Substitutions in a nanobody against the RimM PRC barrel domain

The target was the PRC barrel domain of ribosome maturation factor RimM from Parvibaculum lavamentivorans.

Target sequence: EEGWYYADLIGLRAVGLDGRDYGRIAGVENFGAGDLLEIAPAEGGQTVLMGFTDENVPEVDIAGGRVVIDPPAGT

Starting nanobody sequence: EVQLVESGGGLVQPGGSLTLSCAASGSTSSLEILAWYRQAPGKKRELVAGITDGGNTNYMDSVKGRFTISRDNAKNSVYLQMNSLRAEDTAVYYCAAVLKGPLLQLYWGQGTLVTVSS

Backbone model:
Amino acid sequence: EEGWYYADLIGLRAVGLDGRDYGRIAGVENFGAGDLLEIAPAEGGQTVLMGFTDENVPEVDIAGGRVVIDPPAGT
Amino acid sequence: EVQLVESGGGLVQPGGSLTLSCAASGSTSSLEILAWYRQAPGKKRELVAGITDGGNTNYMDSVKGRFTISRDNAKNSVYLQMNSLRAEDTAVYYCAAVLKGPLLQLYWGQGTLVTVSS
Repeated sequence: EEGWYYADLIGLRAVGLDGRDYGRIAGVENFGAGDLLEIAPAEGGQTVLMGFTDENVPEVDIAGGRVVIDPPAGT
Repeated sequence: EVQLVESGGGLVQPGGSLTLSCAASGSTSSLEILAWYRQAPGKKRELVAGITDGGNTNYMDSVKGRFTISRDNAKNSVYLQMNSLRAEDTAVYYCAAVLKGPLLQLYWGQGTLVTVSS
């Protein structure tokens, strides 16, 4: 939208509003109910996904090499 | 944690059909999305089809009209009916599961080989 594509996100750091490092963006996928952002954790383990929405992803900083995320709250 | 076991792969002639099956075991009460990916030699793994627990589906363009994904929630299983197979469909097919939670977690099977060749 602002002149970047989903492919530009691959490899960028996913960083929470609190500074937590969630890992690296692995891609964007749609399984039938909207786009999901895929994040590969830095320490390995299971890839995690969240809705690729303005609420969950408040900032995309291509030049800074990061995507700011605000994951949905747990219980 | 979920374990996924694929079956149904094999050698088939162009124009033929195969049904892939994947059974999930473990903590399966949270299965939100079930999906099939494939990876051909020297290519990136790509989403072939996905199905949500609500029944919404998505297919890659090249398989629409030929492949059908379905799920059986009682058996925690997902199926891929592949019709009108072409040589370009040759790949290792992977079952994938996305579990519900604050962050969705993605799990993979070990893969089953499908070869479409004369």

Every structure and every effect on binding described here was computed, not measured in an experiment.

Round 1 made the substitution N56G in the nanobody's CDR2, where the asparagine rested against target G32. The variant was expected to bind about as well as the parent sequence, which was kept. Glycine only grazed target F31 and G32, while the binder's framework residue Y37 gained a hydrogen bond to target E38. The asparagine side chain therefore seemed dispensable.

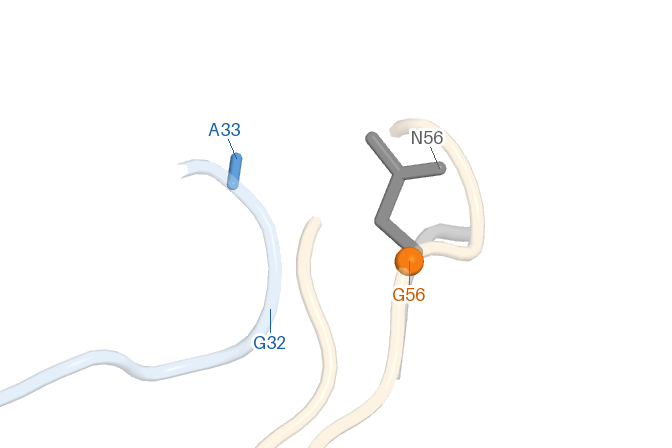
N56G near target G32 and A33, with the old side chain in gray, the new residue in orange and target residues in blue. Dashes in these pictures mark polar contacts in a single prediction; a bond that most other predictions lack is treated as absent in the text.

Round 2 combined I33W, N56S and L106T. In CDR1, I33 lay against target F31; N56 touched target G32; and in CDR3, L106 formed a backbone hydrogen bond with target T47. A far weaker binder was predicted, and the set was dropped. The variant could not be placed reliably on the target, so contacts offered no explanation, though tryptophan may have been too bulky to sit beside target F31.

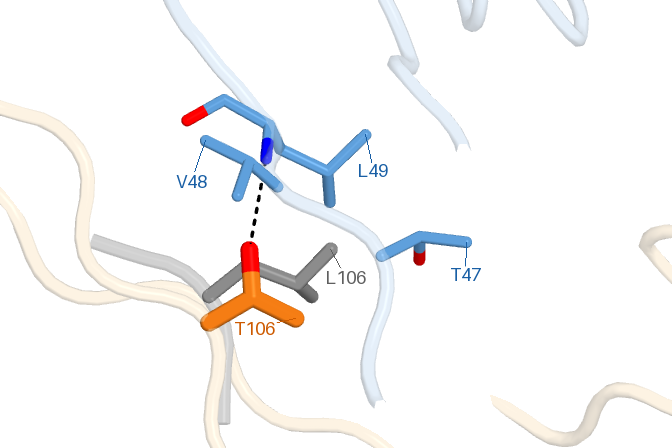
L106T with target T47, V48 and L49, the old binder overlaid on the new pose.

Round 3 changed CDR3 through L104N, L106E and Y107S. L104 had touched target L36 and L49 and paired with the backbone of the latter, L106 had paired with target T47, and Y107 had leaned on target Q46. This design was expected to be a much weaker binder than the parent sequence and was discarded. Its binding geometry was uncertain. Polar asparagine plausibly suited the target's leucines poorly, but the three effects could not be separated.

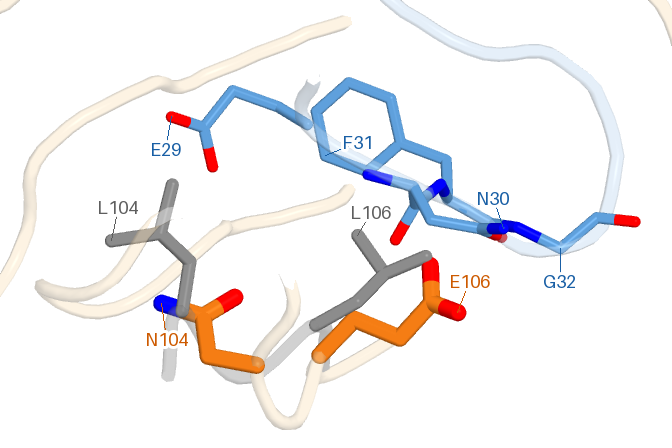
L106E and L104N with target E29, N30, F31 and G32, the old binder overlaid on the new pose.

Round 4 tested Q105P alone, at a CDR3 glutamine that only brushed target T47 and V48. The result was expected to be a stronger binder, and it became the parent sequence. Proline settled against target Q46, although binder L104 lost its contact with target L36. Because proline restricts backbone motion, it may also have steadied its neighbors, L104 and L106, which both hydrogen-bonded to the target's backbone.

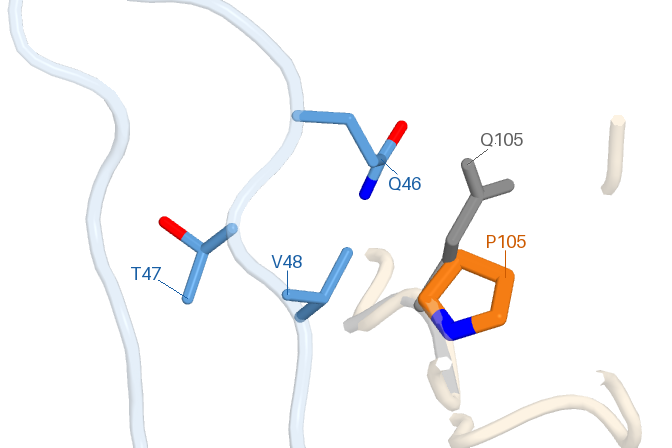
Q105P beside target Q46, T47 and V48.

Round 5 introduced N56D, L104M and P105Q, at residues that contacted target G32, L49 and Q46, respectively. Predicted binding hardly moved, so the parent sequence stood. Aspartate touched target G32 and A33, and methionine reached target L36, L49 and M50 while keeping the backbone bond. Binder Y37 and L47 also engaged target E29. However, glutamine made only glancing contacts, and binder L106 lost a hydrogen bond to target Q46. Gains elsewhere may have offset the loss of proline.

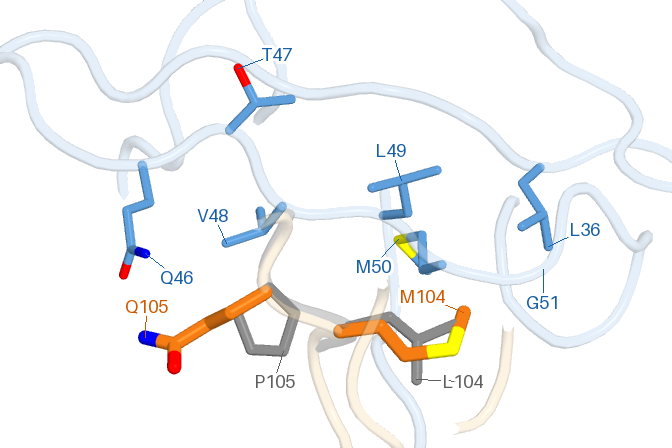
L104M and P105Q with target L36 and Q46 through G51.

Round 6 brought together A35D, N56G and L103M. A35 in CDR1 had touched target F31, N56 had met target G32, and L103 in CDR3 had nestled among target Y22, V48, M50 and P71. The combination was expected to be a far weaker binder and was set aside. No dependable pose emerged. Since N56G had been tolerated alone, suspicion fell on the other two, particularly A35D, as burying a charge against a phenyl ring is usually costly.

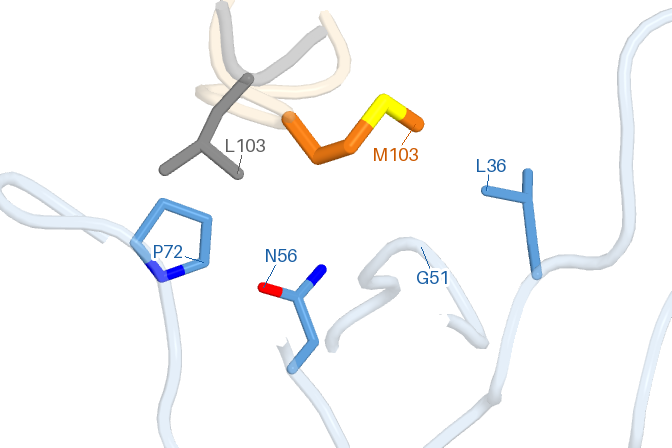
L103M with target residues L36, G51, N56 and P72, the old binder overlaid on the new pose.

Round 7 tried G54D, P102V and L106F. G54 in CDR2 had no lasting contact, P102 in CDR3 skimmed target P72, and L106 lay against target T47 and hydrogen-bonded through its backbone to target Q46 and T47. The prediction was for a much weaker binder, leaving the parent sequence in place. Without a trustworthy model of the complex, the cause stayed open. Losing a rigid proline or adding a bulky ring might have disturbed CDR3.

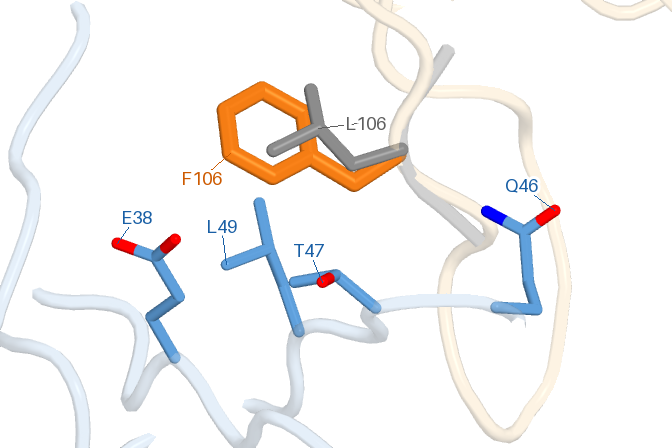
L106F near target E38, Q46, T47 and L49.

Round 8 made G50M and N56F in CDR2, along with Y107L. G50 had lightly touched target F31, while N56 and Y107 had rested on target G32 and Q46. This variant was also expected to bind far more weakly and was not retained. Its position on the target was unresolved. One possibility was that methionine filled space that glycine had left for target F31.

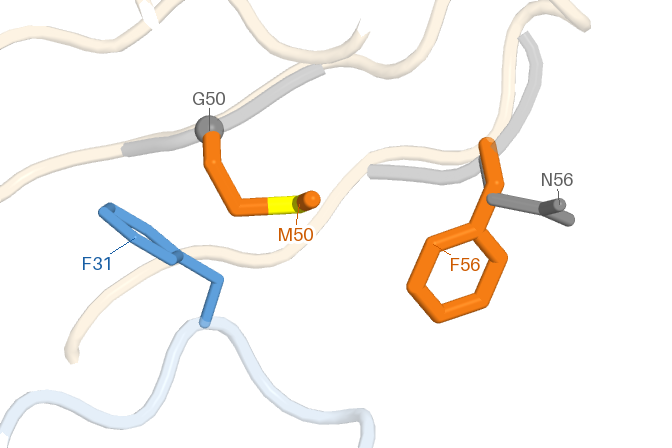
N56F and G50M with target F31, the old binder overlaid on the new pose.

Round 9 combined L31I, N56A and L104M. L31 in CDR1 had no steady partner, N56 touched target G32, and L104 met target L49 through both side chain and backbone. A stronger binder was expected, and all three substitutions entered the parent sequence. I31 still made no steady contact, alanine kept the contact with target G32, and methionine spread across target L36, L49 and M50. Binder L47 and L106 gained contacts with target E29 and L49, respectively. The longer, flexible methionine plausibly covered the hydrophobic patch better, though it was not tested alone.

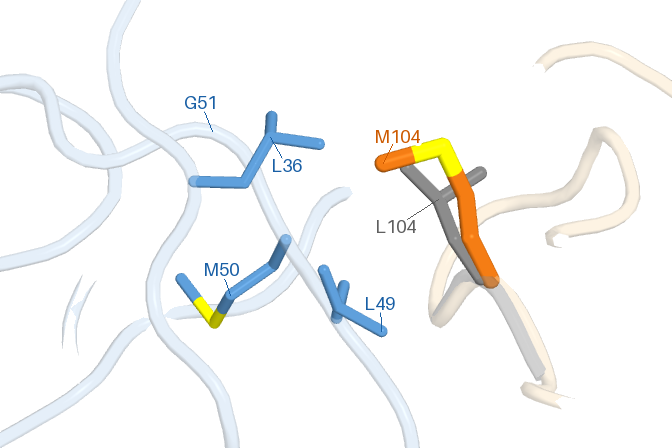
L104M with target L36, L49, M50 and G51.

Round 10 tested L106R. The leucine had touched target T47 and L49, with its backbone bonded to target Q46 and T47. The variant was expected to be a comparable binder, and leucine stayed. Arginine formed salt bridges with target E29 and E38 and kept the bond to target T47, but not that to Q46. Binder Y37 and T52 gained contacts, while L47, V98 and M104 lost some. The new charge pairs, which carry a cost in shedding water, may only have compensated for the lost packing.

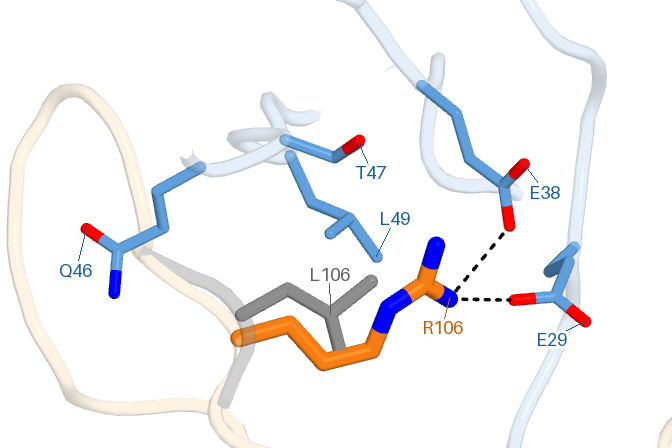
L106R with target E29, E38, Q46, T47 and L49.

Round 11 made P105E, replacing the proline that lay against target Q46. The design was expected to be a slightly weaker binder, so the parent sequence kept proline. Glutamate still touched target Q46, and binder V98 reached target F31, but binder L47, N58 and M104 lost packing against target E29, N30 and L36. This suggested that proline offered something beyond contact, perhaps its stiffness.

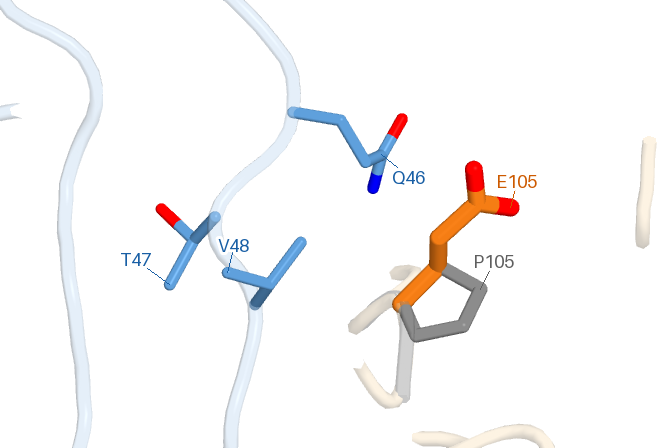
P105E beside target Q46, T47 and V48.

Round 12 used A56G to remove the methyl group from a residue touching target G32. Expected binding was essentially unchanged, as was the parent sequence. Glycine made only faint contact with target F31 and G32, while binder T52 in CDR2 came against target F31, G32 and A33, possibly making up the difference.

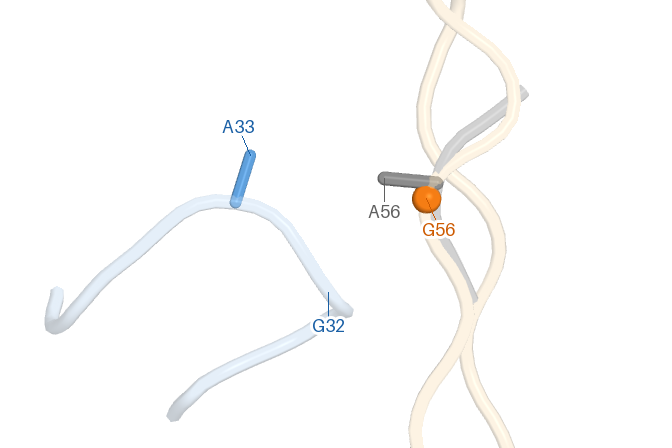
A56G near target G32 and A33.

Round 13 restored three starting residues through A56N, M104L and P105Q. A56 had touched target G32, M104 had covered target L36, L49 and M50, and P105 had met target Q46. The reverted design was predicted to be a far weaker binder and was dropped. Asparagine still touched target G32, but leucine did not reach target M50, and glutamine merely brushed target T47 and V48. Despite some new contacts elsewhere, binder L103 also lost target P71. Given the tolerance seen at position 56, the two CDR3 reversions were the likelier cause.

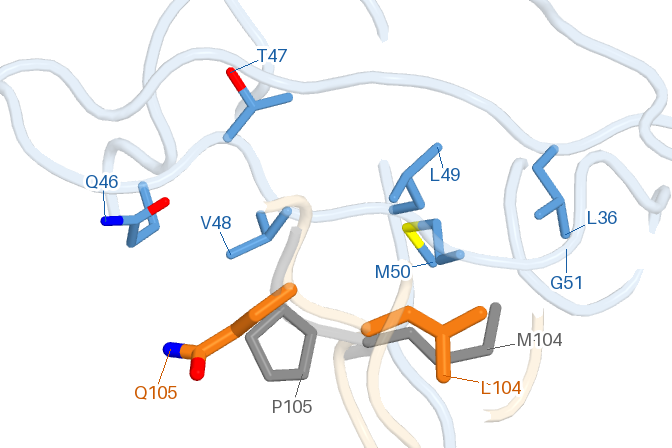
M104L and P105Q with target L36 and Q46 through G51.

Round 14 combined A56G with V98I and G101A in CDR3. A56 had touched target G32, V98 had touched target L49, and G101 had no persistent contact. The variant was expected to be a slightly stronger binder and became the parent sequence. Isoleucine spanned target F31 and L49, A101 found no steady partner, and G56 only grazed the target. Binder T52 gained contact with target G32, while L106 lost target L49. As A56G alone had been neutral, the small gain may have come from isoleucine's added bulk or from alanine stiffening the loop.

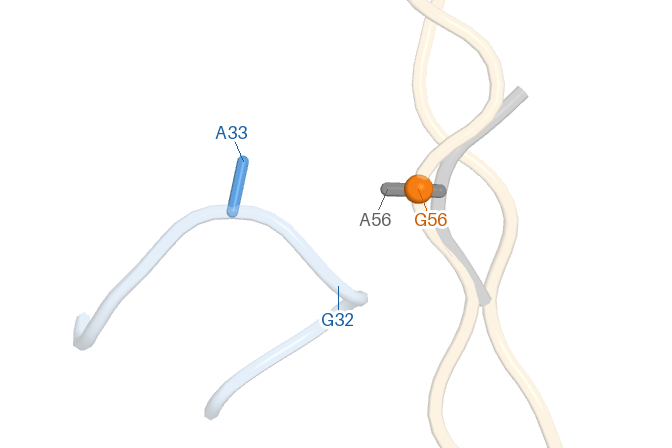
A56G beside target G32 and A33.

Round 15 introduced the aromatic substitutions T52Y, L103F and M104W. T52 had rested on target G32 and A33, L103 among target Y22, V48, M50 and P71, and M104 on target L36, L49 and M50. Much weaker binding was expected, and none was carried forward. No reliable pose was available to explain why, but large, rigid rings may not have fitted where smaller or more flexible side chains had.

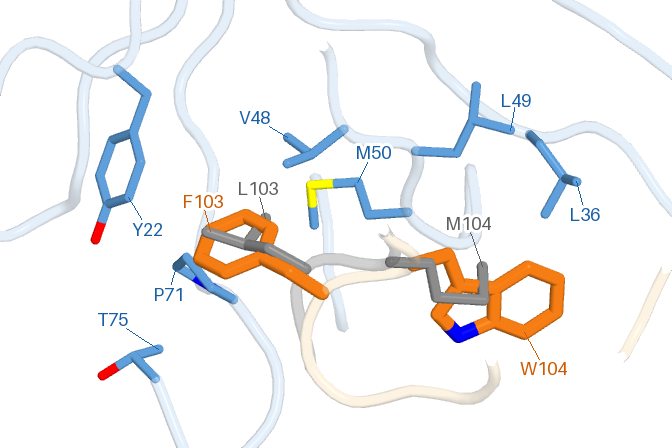
L103F and M104W with target Y22, L36, V48, L49, M50, P71 and T75.

Round 16 made S30A and E32K in CDR1 and G54R in CDR2, all at positions without steady target contact. The design was expected to be a far weaker binder, so the parent sequence was kept. The new residues made no steady contact either, yet binder L103 lost target P71 and M104 lost target M50, while L106 regained target L49. Direct contacts did not explain so large a drop; an indirect effect on loop shape was possible.

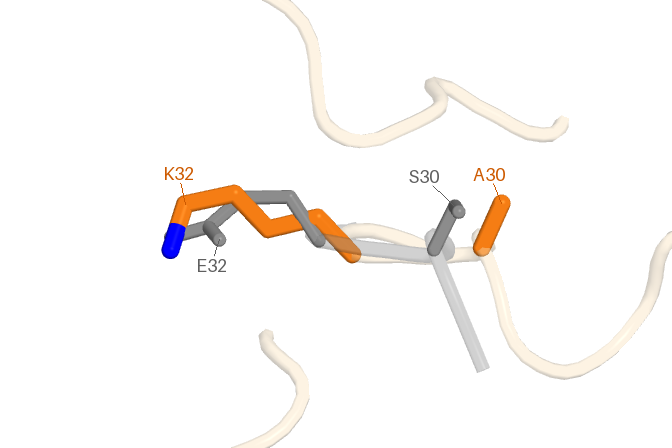
S30A and E32K, with no target residue close enough to be drawn.

The best design was the parent sequence from round 14, which differed from the start by L31I, N56G, V98I, G101A, L104M and Q105P. It was expected to be a far stronger binder than the starting nanobody, with moderate confidence in its modelled interface.

Final sequence: EVQLVESGGGLVQPGGSLTLSCAASGSTSSIEILAWYRQAPGKKRELVAGITDGGGTNYMDSVKGRFTISRDNAKNSVYLQMNSLRAEDTAVYYCAAILKAPLMPLYWGQGTLVTVSS

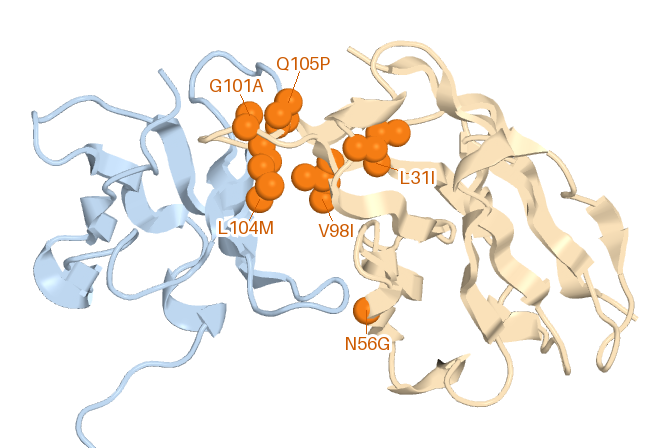
The whole final complex, with the target in pale blue, the binder in pale orange and side chains that differ from the start as orange spheres.

Overall, the predictions favored a binder that held two neighboring parts of this target. One was the loop residue F31, surrounded by binder I33, A35, Y37, L47, N58 and I98, an uncharged and mostly hydrophobic set, with N58 also hydrogen-bonded to the backbone of target N30. The other was target Q46 through M50, where binder positions 104 and 106 paired backbone to backbone with target L49 and T47. Here the favored design had leucine at 103 among target Y22, V48, M50 and P71, flexible methionine at 104 across the hydrophobic patch, and rigid proline at 105, with P102 and Y107 packing at either end.

Binder position 56 tolerated glycine, alanine, asparagine and aspartate, and salt bridges from position 106 brought no net predicted gain. The predictions argued against giving up proline at 105. They also disfavored combinations that put bulk or charge around target F31, polar or aromatic residues in place of the aliphatic CDR3 contacts, or positive charges at binder positions 32 and 54, although those warnings applied to groups of substitutions and not to any one alone.